# Designing a minibinder for a BadM/Rrf2 family regulator

A lone phenylalanine sits in a loop at this site, in a neighbourhood rich in arginines. The target is a BadM/Rrf2 family transcriptional regulator from Candidatus Coatesbacteria, and the binder is a helical protein of 90 residues. Every structure and change in binding here is computed, not measured.

Target sequence: MHVSTRSEYGCRAMLELARNHGRGRLSADEISNRQEIPERYLEQILLSLRRAGFIHSRRGPGGGYTLVRQPEEVNVADVIRTLDGHLAPVACASETAYQACTREDTCGLRWLWQTVRQDLASRLESTTFADLLKRETG

Starting binder: MLRYAEMLKKMAEIEDEENLEKLYDFQDVLAEVEALIARGKDSPEARQLLAEIETLIADMEAAARAGESLEYYDQFYDGYWARYDELAAQ

Each round mutates the best design so far, called the parent sequence, and is judged against it.

## Round 1

Q: True or false: R3->W, Y4->W and M7->N together are predicted to cost the binder some binding.

A: False; predicted binding is retained, and the parent sequence stays. These helix 1 positions initially make little contact. W3 now rests against the target's G53, F54 and R69, W4 meets A52, and N7 grazes R51, without a net benefit.

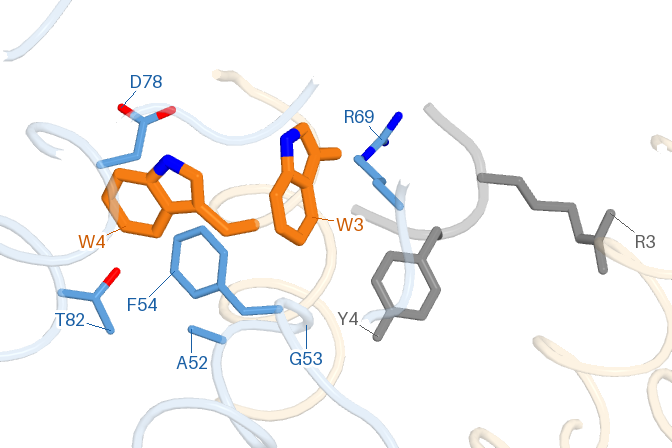
R3->W and Y4->W near target A52, G53, F54 and R69, with old side chains gray, new ones orange and target residues blue. In every panel, a dashed line is a polar contact in that particular model; the text goes by what most predictions agree on, which may be fewer bonds.

## Round 2

Q: Which way, if any, does E32->K move predicted binding?

A: Sharply downward, so it is discarded. In helix 2, E32 forms a salt bridge with the target's R25 and a hydrogen bond with H56. The variant cannot be placed reliably, plausibly because lysine brings a positive charge up to an arginine.

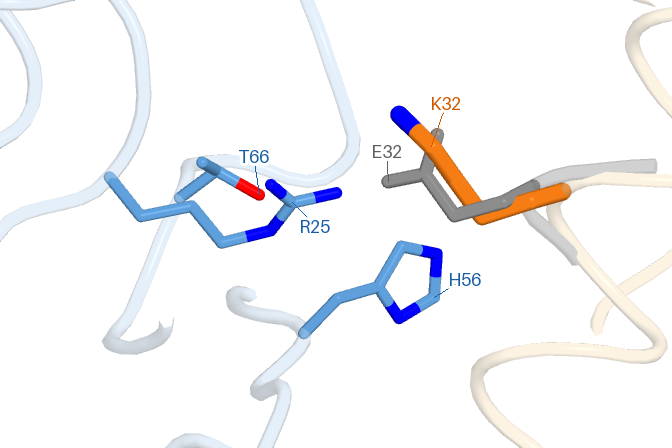
E32->K beside target R25, H56 and T66.

## Round 3

Q: How does Y24->F compare with the parent sequence?

A: It probably matches it in predicted binding and is not kept. Phenylalanine preserves this helix 2 position's backbone hydrogen bond to target R50 and its packing against R51. Tyrosine's hydrogen bond to R51 disappears, suggesting that the hydroxyl is dispensable.

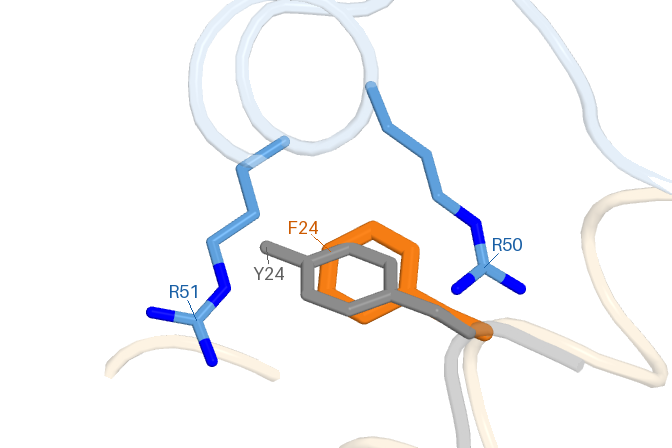
Y24->F beside target R50 and R51.

## Round 4

Q: Briefly: R3->W, Y4->W, E32->Q and binding?

A: No appreciable effect is predicted, and none is kept. Neither tryptophan finds a steady contact. Q32 gives up the salt bridge to target R25, while the binder's D28 gains a hydrogen bond to H56. In this combination, a neutral residue at 32 seems tolerable.

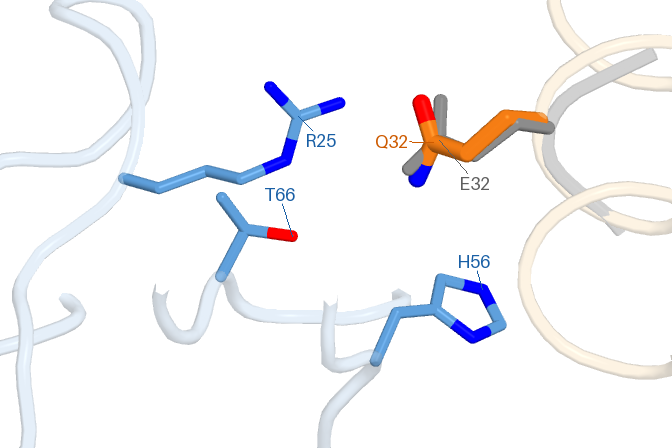
E32->Q beside target R25, H56 and T66.

## Round 5

Q: True or false: D28->Y is expected to weaken binding.

A: True, so it is dropped. From helix 2, D28 pairs with the target's R50, lies against H56 and hydrogen-bonds to S57, including its backbone. The variant has no dependable pose; a bulky, uncharged ring probably cannot replace this compact polar network.

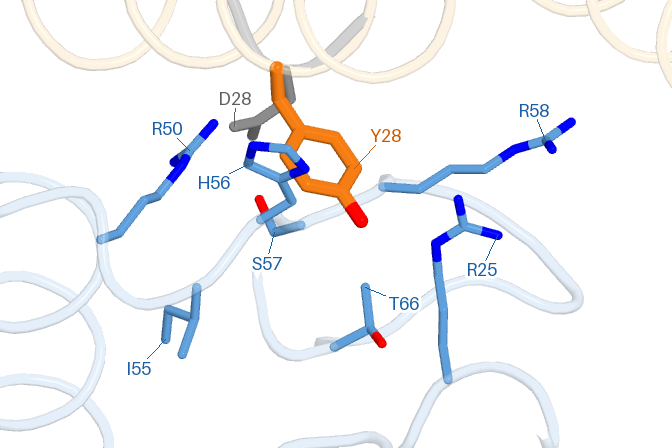
D28->Y overlaid on the earlier pose, near target R50, H56 and S57.

## Round 6

Q: In which direction, if any, do R3->W, Y4->W and Y24->L shift binding?

A: Upward in the prediction, making this the new parent sequence. W3 covers the target's G53, F54 and R69. W4 lies against F54, D78 and R81 and hydrogen-bonds to D78. L24 trades tyrosine's hydrogen bonds for packing along R50 and R51, and the binder's M7 and L8 reach A52.

The tryptophans bring no net gain in rounds 1 and 4, so leucine may help helix 1 settle, but the credit belongs to the combination.

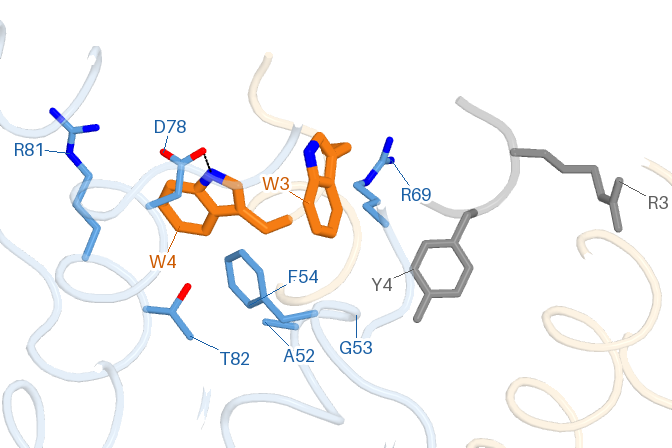
Y4->W and R3->W near target G53, F54, R69, D78 and R81.

## Round 7

Q: How does L20->E measure up against the parent sequence?

A: It is predicted to fall far short and is rejected. L20, in helix 2, leans on the target's R51, and with glutamate no trustworthy pose emerges. An arginine has a hydrocarbon stem as well as a charged tip, and this position apparently needs nonpolar contact.

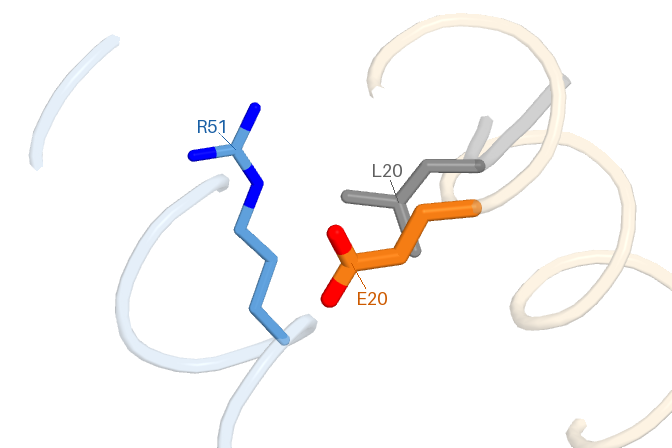
L20->E overlaid on the earlier pose, beside target R51.

## Round 8

Q: Briefly: E17->D and binding?

A: It impairs predicted binding and is not kept. E17, in helix 2, forms a salt bridge with target R51. Aspartate, one carbon shorter, holds no steady contact, presumably for lack of reach. The binder's W4 also loses its hydrogen bond to D78.

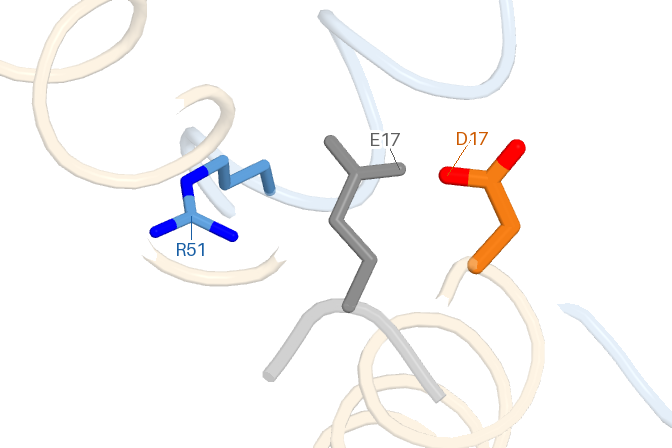
E17->D beside target R51.

## Round 9

Q: True or false: D85->T costs the binder some predicted binding.

A: True, and the parent sequence stands. D85, in helix 4, makes a salt bridge with R58 on the target's strand. Uncharged threonine only brushes that arginine, so the missing charge pair is the likely cause.

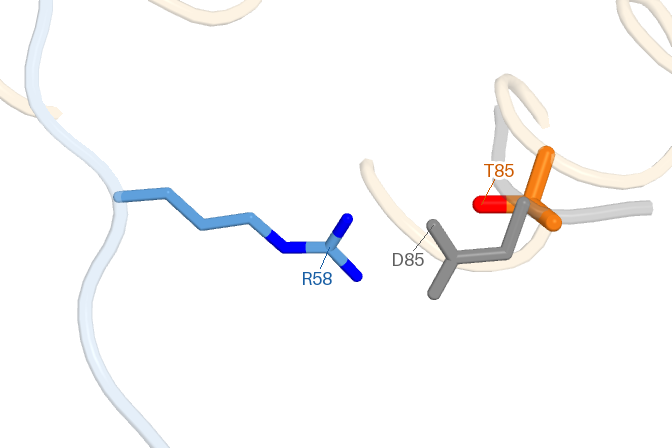
D85->T beside target R58.

## Round 10

Q: Which way, if any, does L24->F move predicted binding?

A: Downward, so leucine stays. F24 still contacts the target's R50 and R51 and adds a backbone hydrogen bond to R50, but both binder tryptophans lose F54. The larger ring may shift how helix 1 sits, a possible cost that is absent in round 3, where there are no such contacts to lose.

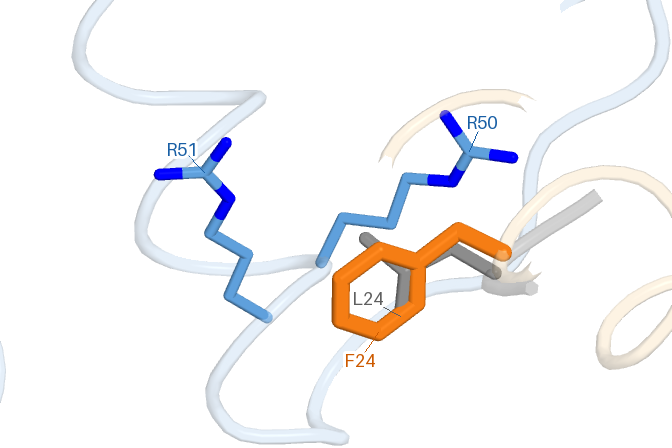
L24->F beside target R50 and R51.

## Round 11

Q: How do M7->E, L24->D and W81->G together compare with the parent sequence?

A: They are predicted to do far worse and are discarded. The original side chains pack against the target: M7 against A52, L24 against R50 and R51, and helix 4's W81 against R58. The variant has no reliable pose. Lost nonpolar surface is a reasonable explanation, though no single mutation can be blamed.

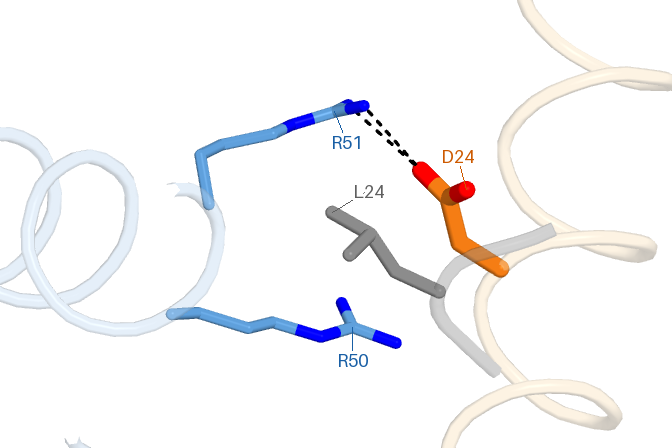
L24->D beside target R50 and R51.

## Round 12

Q: Briefly: M7->N and binding?

A: It improves predicted binding and joins the parent sequence. Like methionine, asparagine touches the target's A52, but its amide also hydrogen-bonds to that residue's backbone. W4 gains contact with A52 too. In round 1, N7 makes no such bond, so its value seems to depend on how helix 1 is seated.

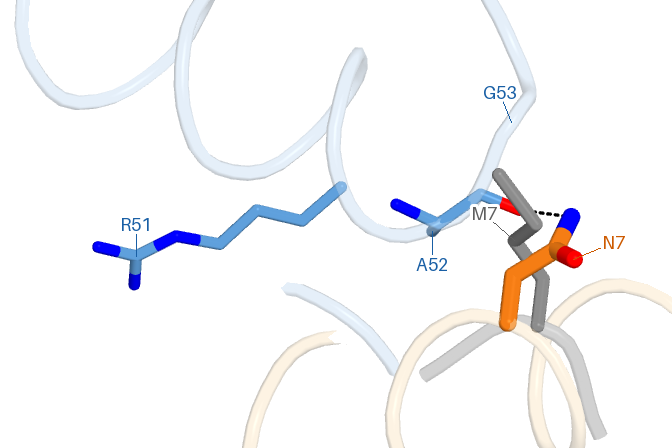
M7->N beside target R51, A52 and G53.

## Round 13

Q: True or false: W4->E, N7->L and E32->D together reduce predicted binding.

A: True, and all are dropped. E4 finds a salt bridge with target R69 but surrenders tryptophan's broad contacts. L7 loses hold of A52, and W3 comes away as well. D32 keeps the bridge to R25, though not the bond to H56. The loosening of helix 1 probably matters most.

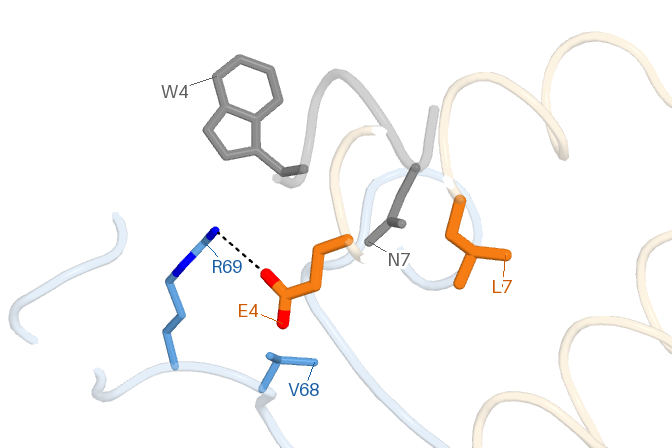
W4->E and N7->L near target V68 and R69.

## Round 14

Q: In which direction, if any, do M11->I, L24->E and D28->E shift binding?

A: Steeply downward in the prediction, so none is kept. The mutations alter M11 and L24, which both lie against target R51, and lengthen D28 within its network at R50 and S57. With no credible pose for the variant, their effects cannot be separated.

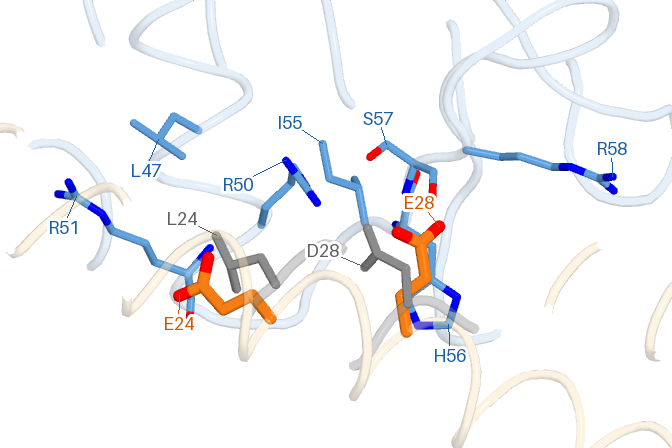
D28->E and L24->E overlaid on the earlier pose, near target R50, R51, H56 and S57.

## Round 15

Q: How do L8->Q, E32->Q and Y77->D fare against the parent sequence?

A: They are expected to bind far less well and are rejected. Q8 keeps the target's A52 but loses R51, and Q32 loses its bonds to R25 and H56. In helix 4, D77 gives up tyrosine's packing against R59 and hydrogen bond to its backbone. Since Q32 is tolerated in round 4, suspicion falls on the other two.

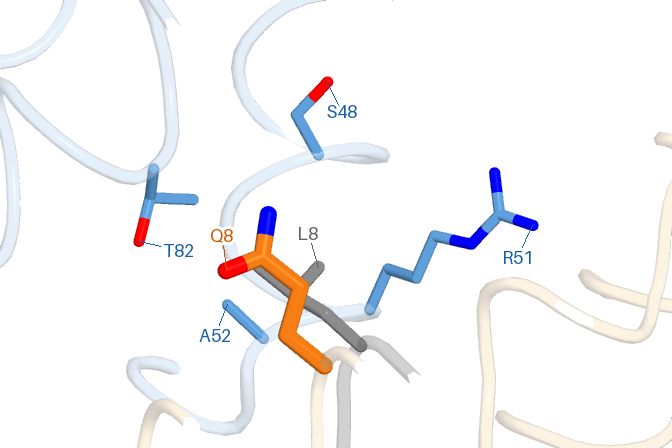
L8->Q near target S48, R51, A52 and T82.

## Round 16

Q: Briefly: M11->Y and binding?

A: It improves predicted binding and is kept. In helix 1, M11 rests against target R51, whereas tyrosine only skims it. These contacts do not explain the gain.

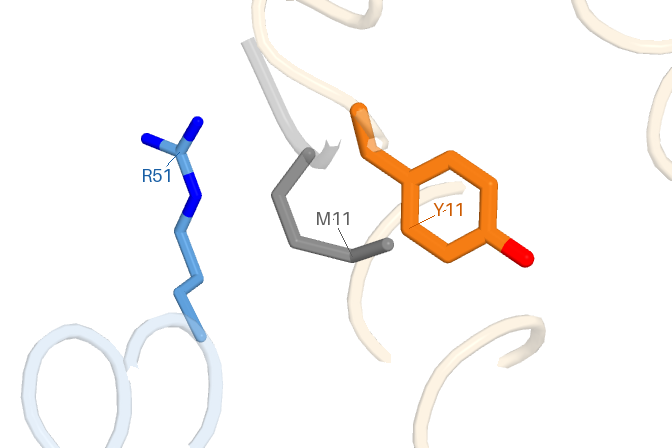
M11->Y beside target R51.

## What this target wants

The best design comes from round 16 and carries R3->W, Y4->W, M7->N, M11->Y and Y24->L. It is predicted to bind far better than the starting binder.

Final binder: MLWWAENLKKYAEIEDEENLEKLLDFQDVLAEVEALIARGKDSPEARQLLAEIETLIADMEAAARAGESLEYYDQFYDGYWARYDELAAQ

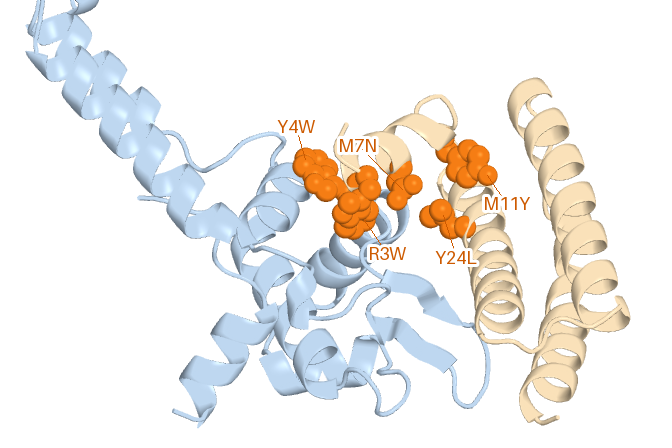
The final complex, with the target pale blue, the binder pale orange and side chains that differ from the start as orange spheres.

The predictions favor a helix 1 with tryptophans at 3 and 4 over the target's F54 region, asparagine at 7 for the backbone of A52, and tyrosine at 11. Around the target's R51, they favor leucines at binder positions 8, 20 and 24. Glutamate is preferred to aspartate at 17, although it finally rests against the target's L47.

Elsewhere, the modelled interface pairs binder acids with target arginines: D25 with R50 and R59, D28 with R50, E32 with R25, D74 with R59 and D85 with R58. The binder's aromatic Y77 and W81 lie along R59 and R58.

The predictions argue against a positive charge at 32, bulk at 28, loss of the acid at 85, and phenylalanine at 24 once the tryptophans are in place. They also disfavor swapping packing residues for acids simply because an arginine is nearby.